A nanobody against a Trm112 family protein

The surface this nanobody covers on its target, a Trm112 family protein from Nitrosopumilus sp., is made of loops and neighbouring stretches of helix, largely nonpolar but with some charged residues. Every structure and outcome here is a prediction, with no experimental measurement behind it.

Target sequence: MKKKMMEILVCPIDKHFPLEIFESNSKKDLVIEGALYCSECSRFYPILEEIPILLPDELRDKKQDLAFLENNKKILPEKIVNNALPWHL

Starting nanobody: QVQLQESGGGLVQAGGSLRLSCAASERLSRSASVGWFRQAPGREREFLAQIFWSDGSTYYAESVKDRTTISRDNAKNTVYLEMNNLNADDTGIYFCAAAEYYVNNREEGYTYWGQGTQVTVSS

Modelled complex:
């Protein structure tokens, strides 16, 4: 995901702008892995293999999302890992 | 790779209404946003309305929200724009645009654009 996309992306649930970004693996202006976060609804959205998973709750994969959180828990903030919606560790 | 085709433009009398259609060449992503923009002669292109494909929620520019409706037909991959109580200031080229993500009302977020359809409002 190119970092400049933060200028246009909105939360799929409440359409809030801007989103927060937390980078786990990045290269210049490219985020390979990380998380987006909506401060209004407290939802997180994984960035996996450069692709942001910006989807409503019913289209999310809970097992995949929890695995993502487990793999990134040392880098991502506690508000995402332990407290975010739609689910956390 | 998505191609967008607008239709329904033309000459309309002041006080009248328009209904524009935007057909997508293939099924839109569940994360897609579709918007309508317009460009009056000598002016910058302005946002009118957008619809988010997954839940059908809508957002409107304040200047037109009281007389404008965006809607979709998911089965036909088609988005519609209806606007009532037209006046001369509504004359311009109307564009359909799509983005692969949930985006704000800025045109820079929209990747795919139709060629536009002319709407002319006669007084």

Residues are numbered sequentially along each chain, not by an antibody scheme. At the outset, the binder's CDR3 lies against target residues Met5, Ile8, Leu9, Val10 and Pro12, its CDR2 meets target Lys15, and its CDR1 reaches target Leu59. Each mutant is built from, and compared with, the working design, meaning the best so far. All substitutions are in the binder.

1. Q: Are lysine in place of Tyr102 and asparagine in place of Gly109 harmful or helpful to the complex? A: Very harmful, by prediction. In CDR3, Tyr102 makes a backbone hydrogen bond with target Val10 and rests against target Pro12 and Lys15, while Gly109 grazes target Ile8. The mutant has no reliable pose. Putting a positive charge beside Lys15 may be costly, but the two substitutions cannot be judged separately.

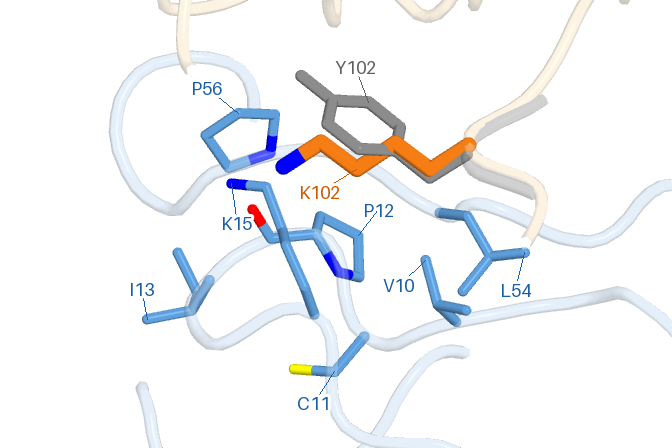
Lysine in place of Tyr102, laid onto the earlier pose near target Val10, Pro12 and Lys15, with the old side chain gray, the new one orange and target residues blue. Here and below, any dashes link polar atoms that lie close in one sampled model; a bond that most other predictions lack is treated as absent in the text.

2. Q: What verdict would you give leucine in place of Asn104? A: Highly favourable; predicted binding rises sharply. This CDR3 asparagine touches target Ile8 and hydrogen-bonds to the backbone of target Glu7 and Ile8. Leucine gives up those contacts and settles against target Val10, so covering nonpolar surface appears to be worth more here. CDR2 adjusts too: binder Phe52 leaves target Lys15 for Pro12 and Pro56, and binder Ser54 also meets Pro56. This mutant becomes the working design.

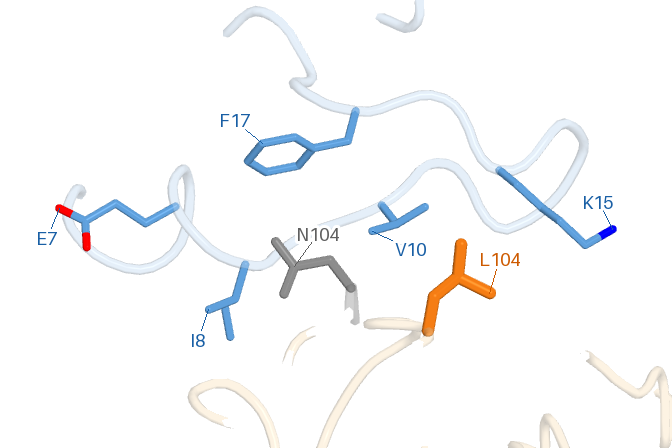
Leucine in place of Asn104, with target Glu7, Ile8 and Val10.

3. Q: Would tryptophan in place of Tyr101 hurt how the binder sticks? A: Yes, it is predicted to hurt badly. This CDR3 tyrosine nestles among target Met5, Leu9, Pro52 and Leu54. With tryptophan, no dependable complex emerges. The surroundings suit an aromatic ring, but the larger double ring probably does not fit.

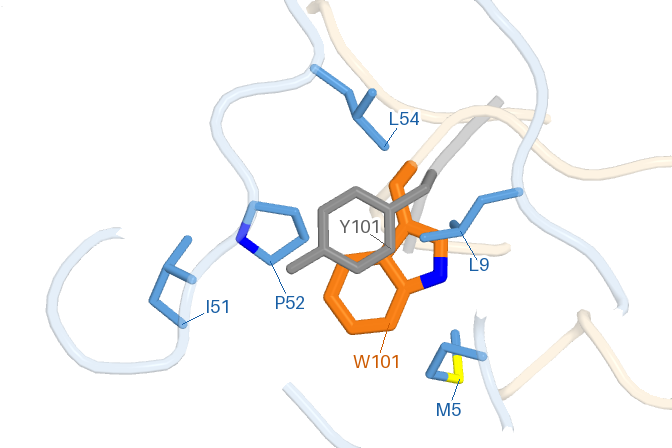
Tryptophan in place of Tyr101, with target Met5, Leu9, Pro52 and Leu54.

4. Q: Do methionine in place of Ser54 and isoleucine in place of Leu104 strengthen binding? A: No, predicted binding gets weaker. Methionine keeps the serine's contact with target Pro56 and adds target Leu59. Isoleucine trades target Val10 for Ile8 and Phe17, with a backbone hydrogen bond to Ile8. Binder Asp55 forms a salt bridge with target Lys15, but binder Phe52 slips off the target prolines toward that lysine, and binder Tyr102 stops packing against Val10. These losses may outweigh the gains, though neither substitution can be singled out.

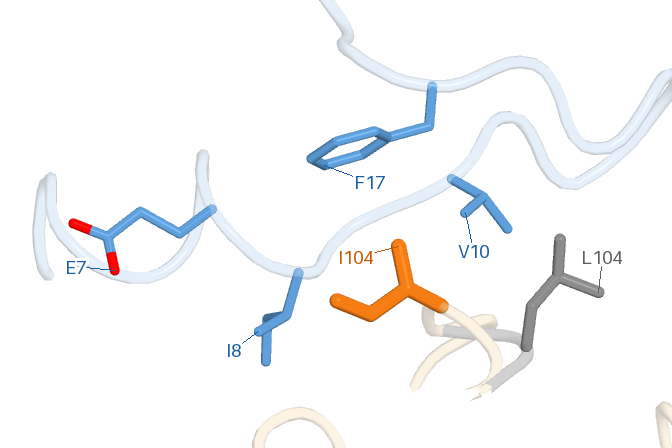
Isoleucine in place of Leu104, with the old binder laid onto the new pose near target Ile8, Val10 and Phe17.

5. Q: Does glutamate in place of Leu104 make a better or a worse binder? A: A much worse one, the modelling says. Leucine's contact with target Val10 gives way to a complex that cannot be placed with confidence. A carboxylate is costly to strip of water, and a valine offers it nothing in return, which is the likely trouble.

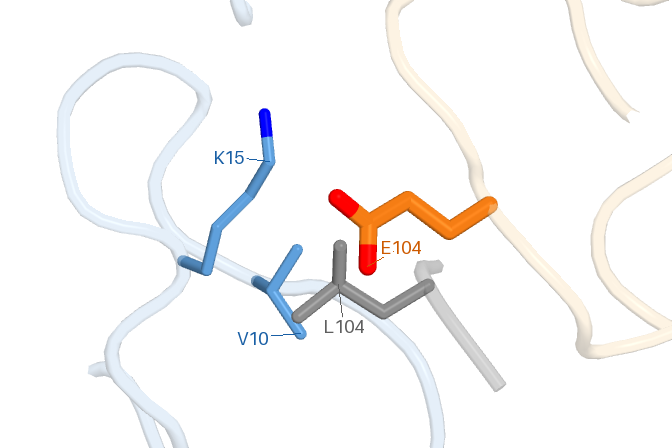
Glutamate in place of Leu104, with target Val10 and Lys15.

6. Q: How does leucine in place of Phe52 affect the thermodynamic favourability of binding? A: It is computed to fall steeply. The CDR2 phenylalanine lies against target Pro12 and Pro56, whereas the leucine mutant finds no convincing pose. Prolines pack well on flat aromatic faces, so being hydrophobic is apparently not enough here.

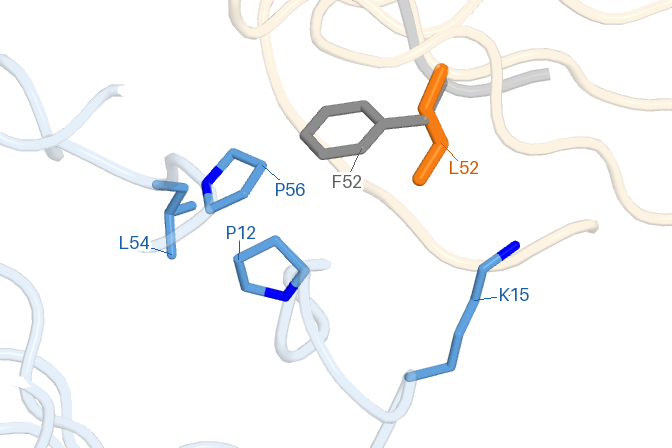
Leucine in place of Phe52, with target Pro12 and Pro56.

7. Q: Is tyrosine in place of Gly109 harmful or helpful? A: Severely harmful, in the prediction. Glycine only brushes target Ile8, yet replacing it leaves the binding mode uncertain. So faint a contact does not explain the result. Perhaps the ring crowds its neighbours, or CDR3 needs glycine's backbone freedom.

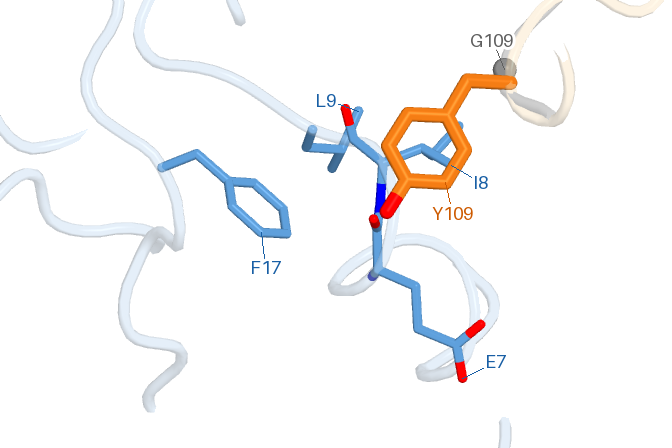
Tyrosine in place of Gly109, laid onto the earlier pose near target Glu7, Ile8 and Phe17.

8. Q: What is the verdict on tyrosine in place of Phe52? A: Very unfavourable; predicted binding drops a long way. The ring leaves target Pro12 and Pro56 for Lys15, and binder Val103 loses target Ile8. Since only a hydroxyl has been added, the site between the prolines seems intolerant of extra length or polarity.

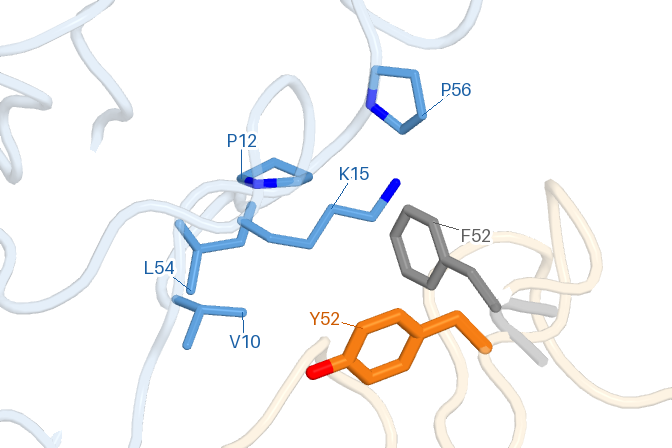
Tyrosine in place of Phe52, with target Pro12, Lys15 and Pro56.

9. Q: Would lysine in place of Phe52 hurt binding? A: Yes, it is expected to hurt greatly. The packing on target Pro12 and Pro56 is replaced by no trustworthy arrangement. Lysine is flexible, charged and has no ring. Taken with leucine and tyrosine, it suggests that this spot needs a flat and wholly nonpolar side chain.

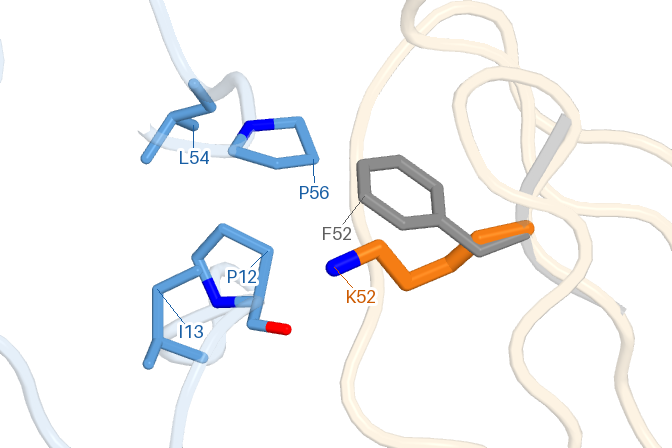
Lysine in place of Phe52, laid onto the earlier pose near target Pro12 and Pro56.

10. Q: Does asparagine in place of Ser31 strengthen binding? A: No, modelled binding gets far weaker. This CDR1 serine only skims target Leu54 and Leu55, and the mutant has no settled pose. A larger polar group might sit poorly beside those leucines, but the contacts give no firm explanation.

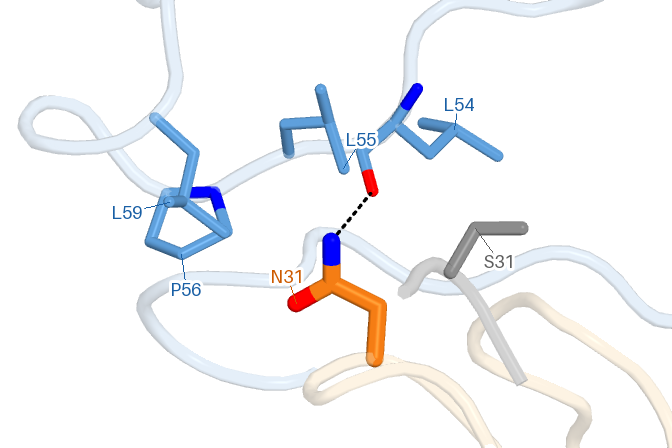
Asparagine in place of Ser31, with target Leu54 and Leu55.

11. Q: Do threonine in place of Arg30 and tryptophan in place of Tyr102 make a better or a worse binder? A: A far worse one, by prediction. Arg30 in CDR1 leans on target Leu59, and Tyr102 covers target Val10, Pro12 and Lys15 while bonding to the Val10 backbone. The mutant cannot be positioned reliably. Threonine may be too short, tryptophan too broad, or both.

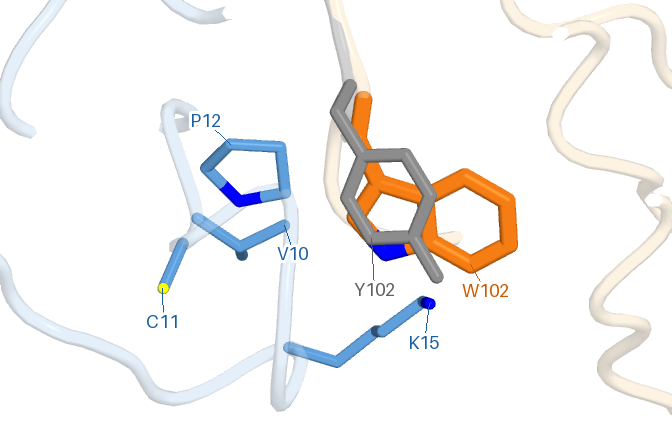
Tryptophan in place of Tyr102, with target Val10, Pro12 and Lys15.

12. Q: How do serine in place of Asp55 and tryptophan in place of Tyr59 affect the favourability of binding? A: It is predicted to go up. In CDR2, Asp55 hardly reaches target Pro56, and the serine makes no lasting contact. Tyr59 has no stable partner either, but tryptophan packs against target Val10 and Lys15, and binder Thr58 gains a backbone hydrogen bond to Lys15. The broad ring plausibly covers the valine and the lysine's hydrocarbon stem, although serine may share the credit. Both substitutions enter the working design.

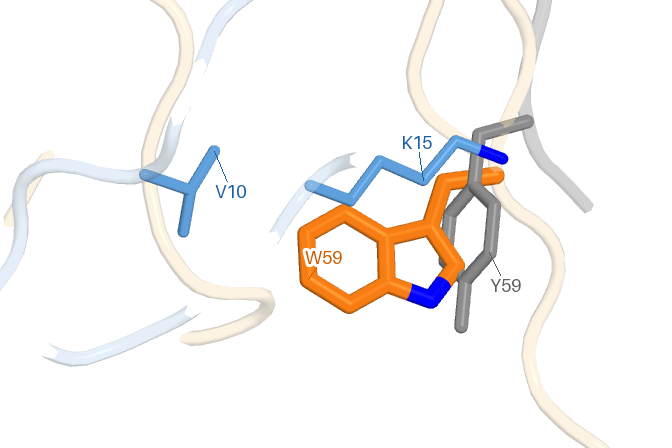
Tryptophan in place of Tyr59, with target Val10 and Lys15.

13. Q: Are leucine in place of Val103 and tryptophan in place of Leu104 harmful or helpful? A: Very harmful, as modelled. Val103 touches target Ile8. In the current working design, Leu104 lies against target Ile8, Val10 and Phe17 and has a backbone hydrogen bond with Ile8. Enlarging both yields no credible pose, perhaps because one or both overfill this part of the interface.

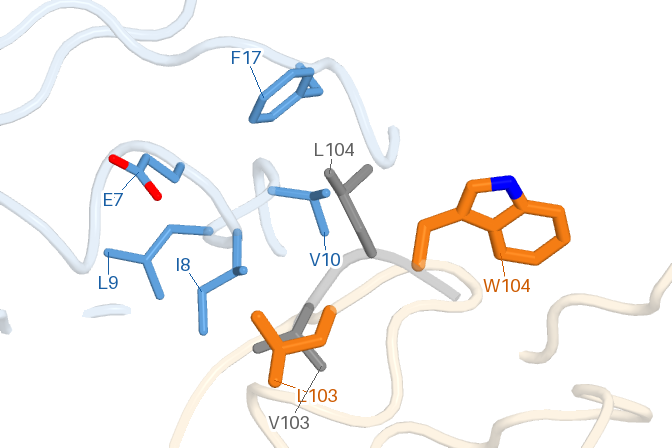
Leucine and tryptophan in place of Val103 and Leu104, laid onto the earlier pose near target Ile8, Val10 and Phe17.

14. Q: What verdict would you give proline in place of Ser57 with histidine in place of Tyr102? A: Strongly unfavourable; computed binding falls far. Ser57 in CDR2 grazes target Lys15, while proline makes no steady contact. Histidine keeps the backbone bond to target Val10 and the contact with Pro12, but lacks tyrosine's packing on Val10 and Lys15. Binder Ser54 also loses target Pro56, Thr58 its bond to Lys15, and Trp59 its hold on Val10. A smaller ring, a distorted CDR2 or both could be responsible.

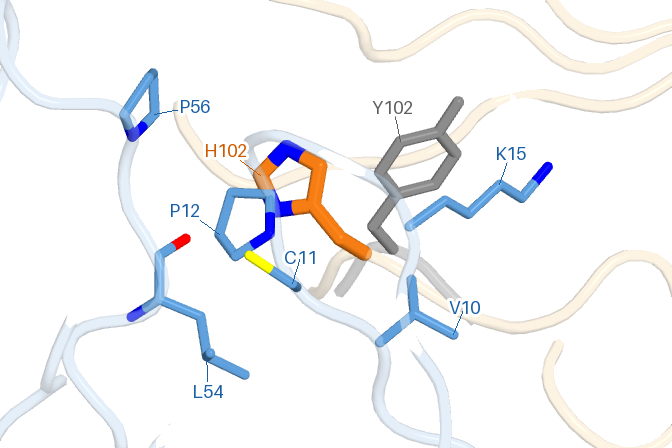
Histidine in place of Tyr102, with target Val10, Pro12 and Lys15.

15. Q: Would arginine in place of Ser57 and threonine in place of Val103 hurt binding? A: Yes, a large loss is predicted. Ser57 sits at the edge of target Lys15 and Val103 rests on target Ile8, but the mutant's placement is uncertain. Arginine could repel the lysine, and threonine brings a hydroxyl to a nonpolar contact. Either might account for the loss.

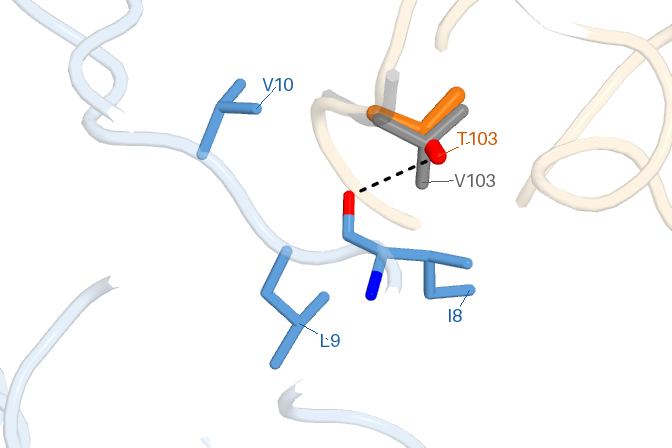
Threonine in place of Val103, with target Ile8, Leu9 and Val10.

16. Q: Do asparagine in place of Ser57 and asparagine in place of Gly109 strengthen binding? A: No, predicted binding is much weaker. Binder position 57 goes from brushing target Lys15 to brushing target Pro12 and Ile13, and position 109 now packs against target Ile8, which glycine scarcely reaches. However, binder Ser54 loses target Pro56 and binder Trp59 loses target Val10. One or both asparagines seem to shift CDR2 at a cost the new contact does not repay.

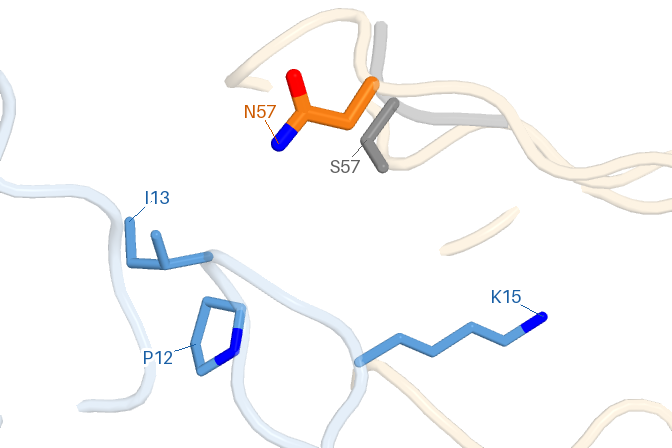
Asparagine in place of Ser57, with target Pro12, Ile13 and Lys15.

The best design overall is mutant 12, which carries Leu104, Ser55 and Trp59. It is predicted to bind far better than the starting nanobody, with a confidently modelled interface.

Final nanobody: QVQLQESGGGLVQAGGSLRLSCAASERLSRSASVGWFRQAPGREREFLAQIFWSSGSTWYAESVKDRTTISRDNAKNTVYLEMNNLNADDTGIYFCAAAEYYVLNREEGYTYWGQGTQVTVSS

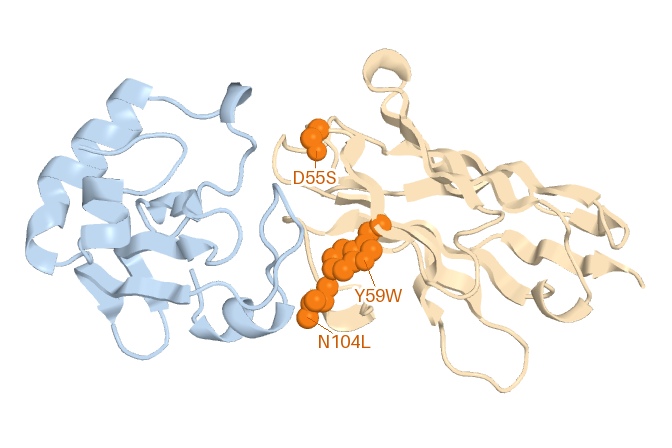
The whole final complex, with the target pale blue, the binder pale orange and side chains that differ from the start as orange spheres.

What does this target want from a binder? The predictions favour closely fitted nonpolar side chains. In CDR3, that means Tyr101 among target Met5, Leu9, Pro52 and Leu54; Tyr102 over target Val10, Pro12 and Lys15; Val103 on target Ile8; and Leu104 against target Ile8, Val10 and Phe17. Leucine at 104 is the only gain traced to a single substitution. Hydrogen bonds from binder positions 102, 104 and 106 to the target backbone complete this stretch.

In CDR2, the predictions favour an unsubstituted aromatic ring at binder position 52 against target Pro12 and Pro56, and tryptophan at 59, tested together with Ser55, over target Val10 and Lys15. Binder Thr58 bonds to that lysine, while Arg30 in CDR1 covers target Leu55 and Leu59.

They disfavour charge at binder positions 52 and 104, leucine or tyrosine at 52, tryptophan at 101, and enlarging Ser31 or Gly109 despite their slight contacts. Every mutant altering Ser57, Tyr102 or Val103 also fares much worse, although always alongside a second substitution. A new contact or salt bridge is not enough if the existing packing on target Val10, Pro12 and Pro56 is disturbed.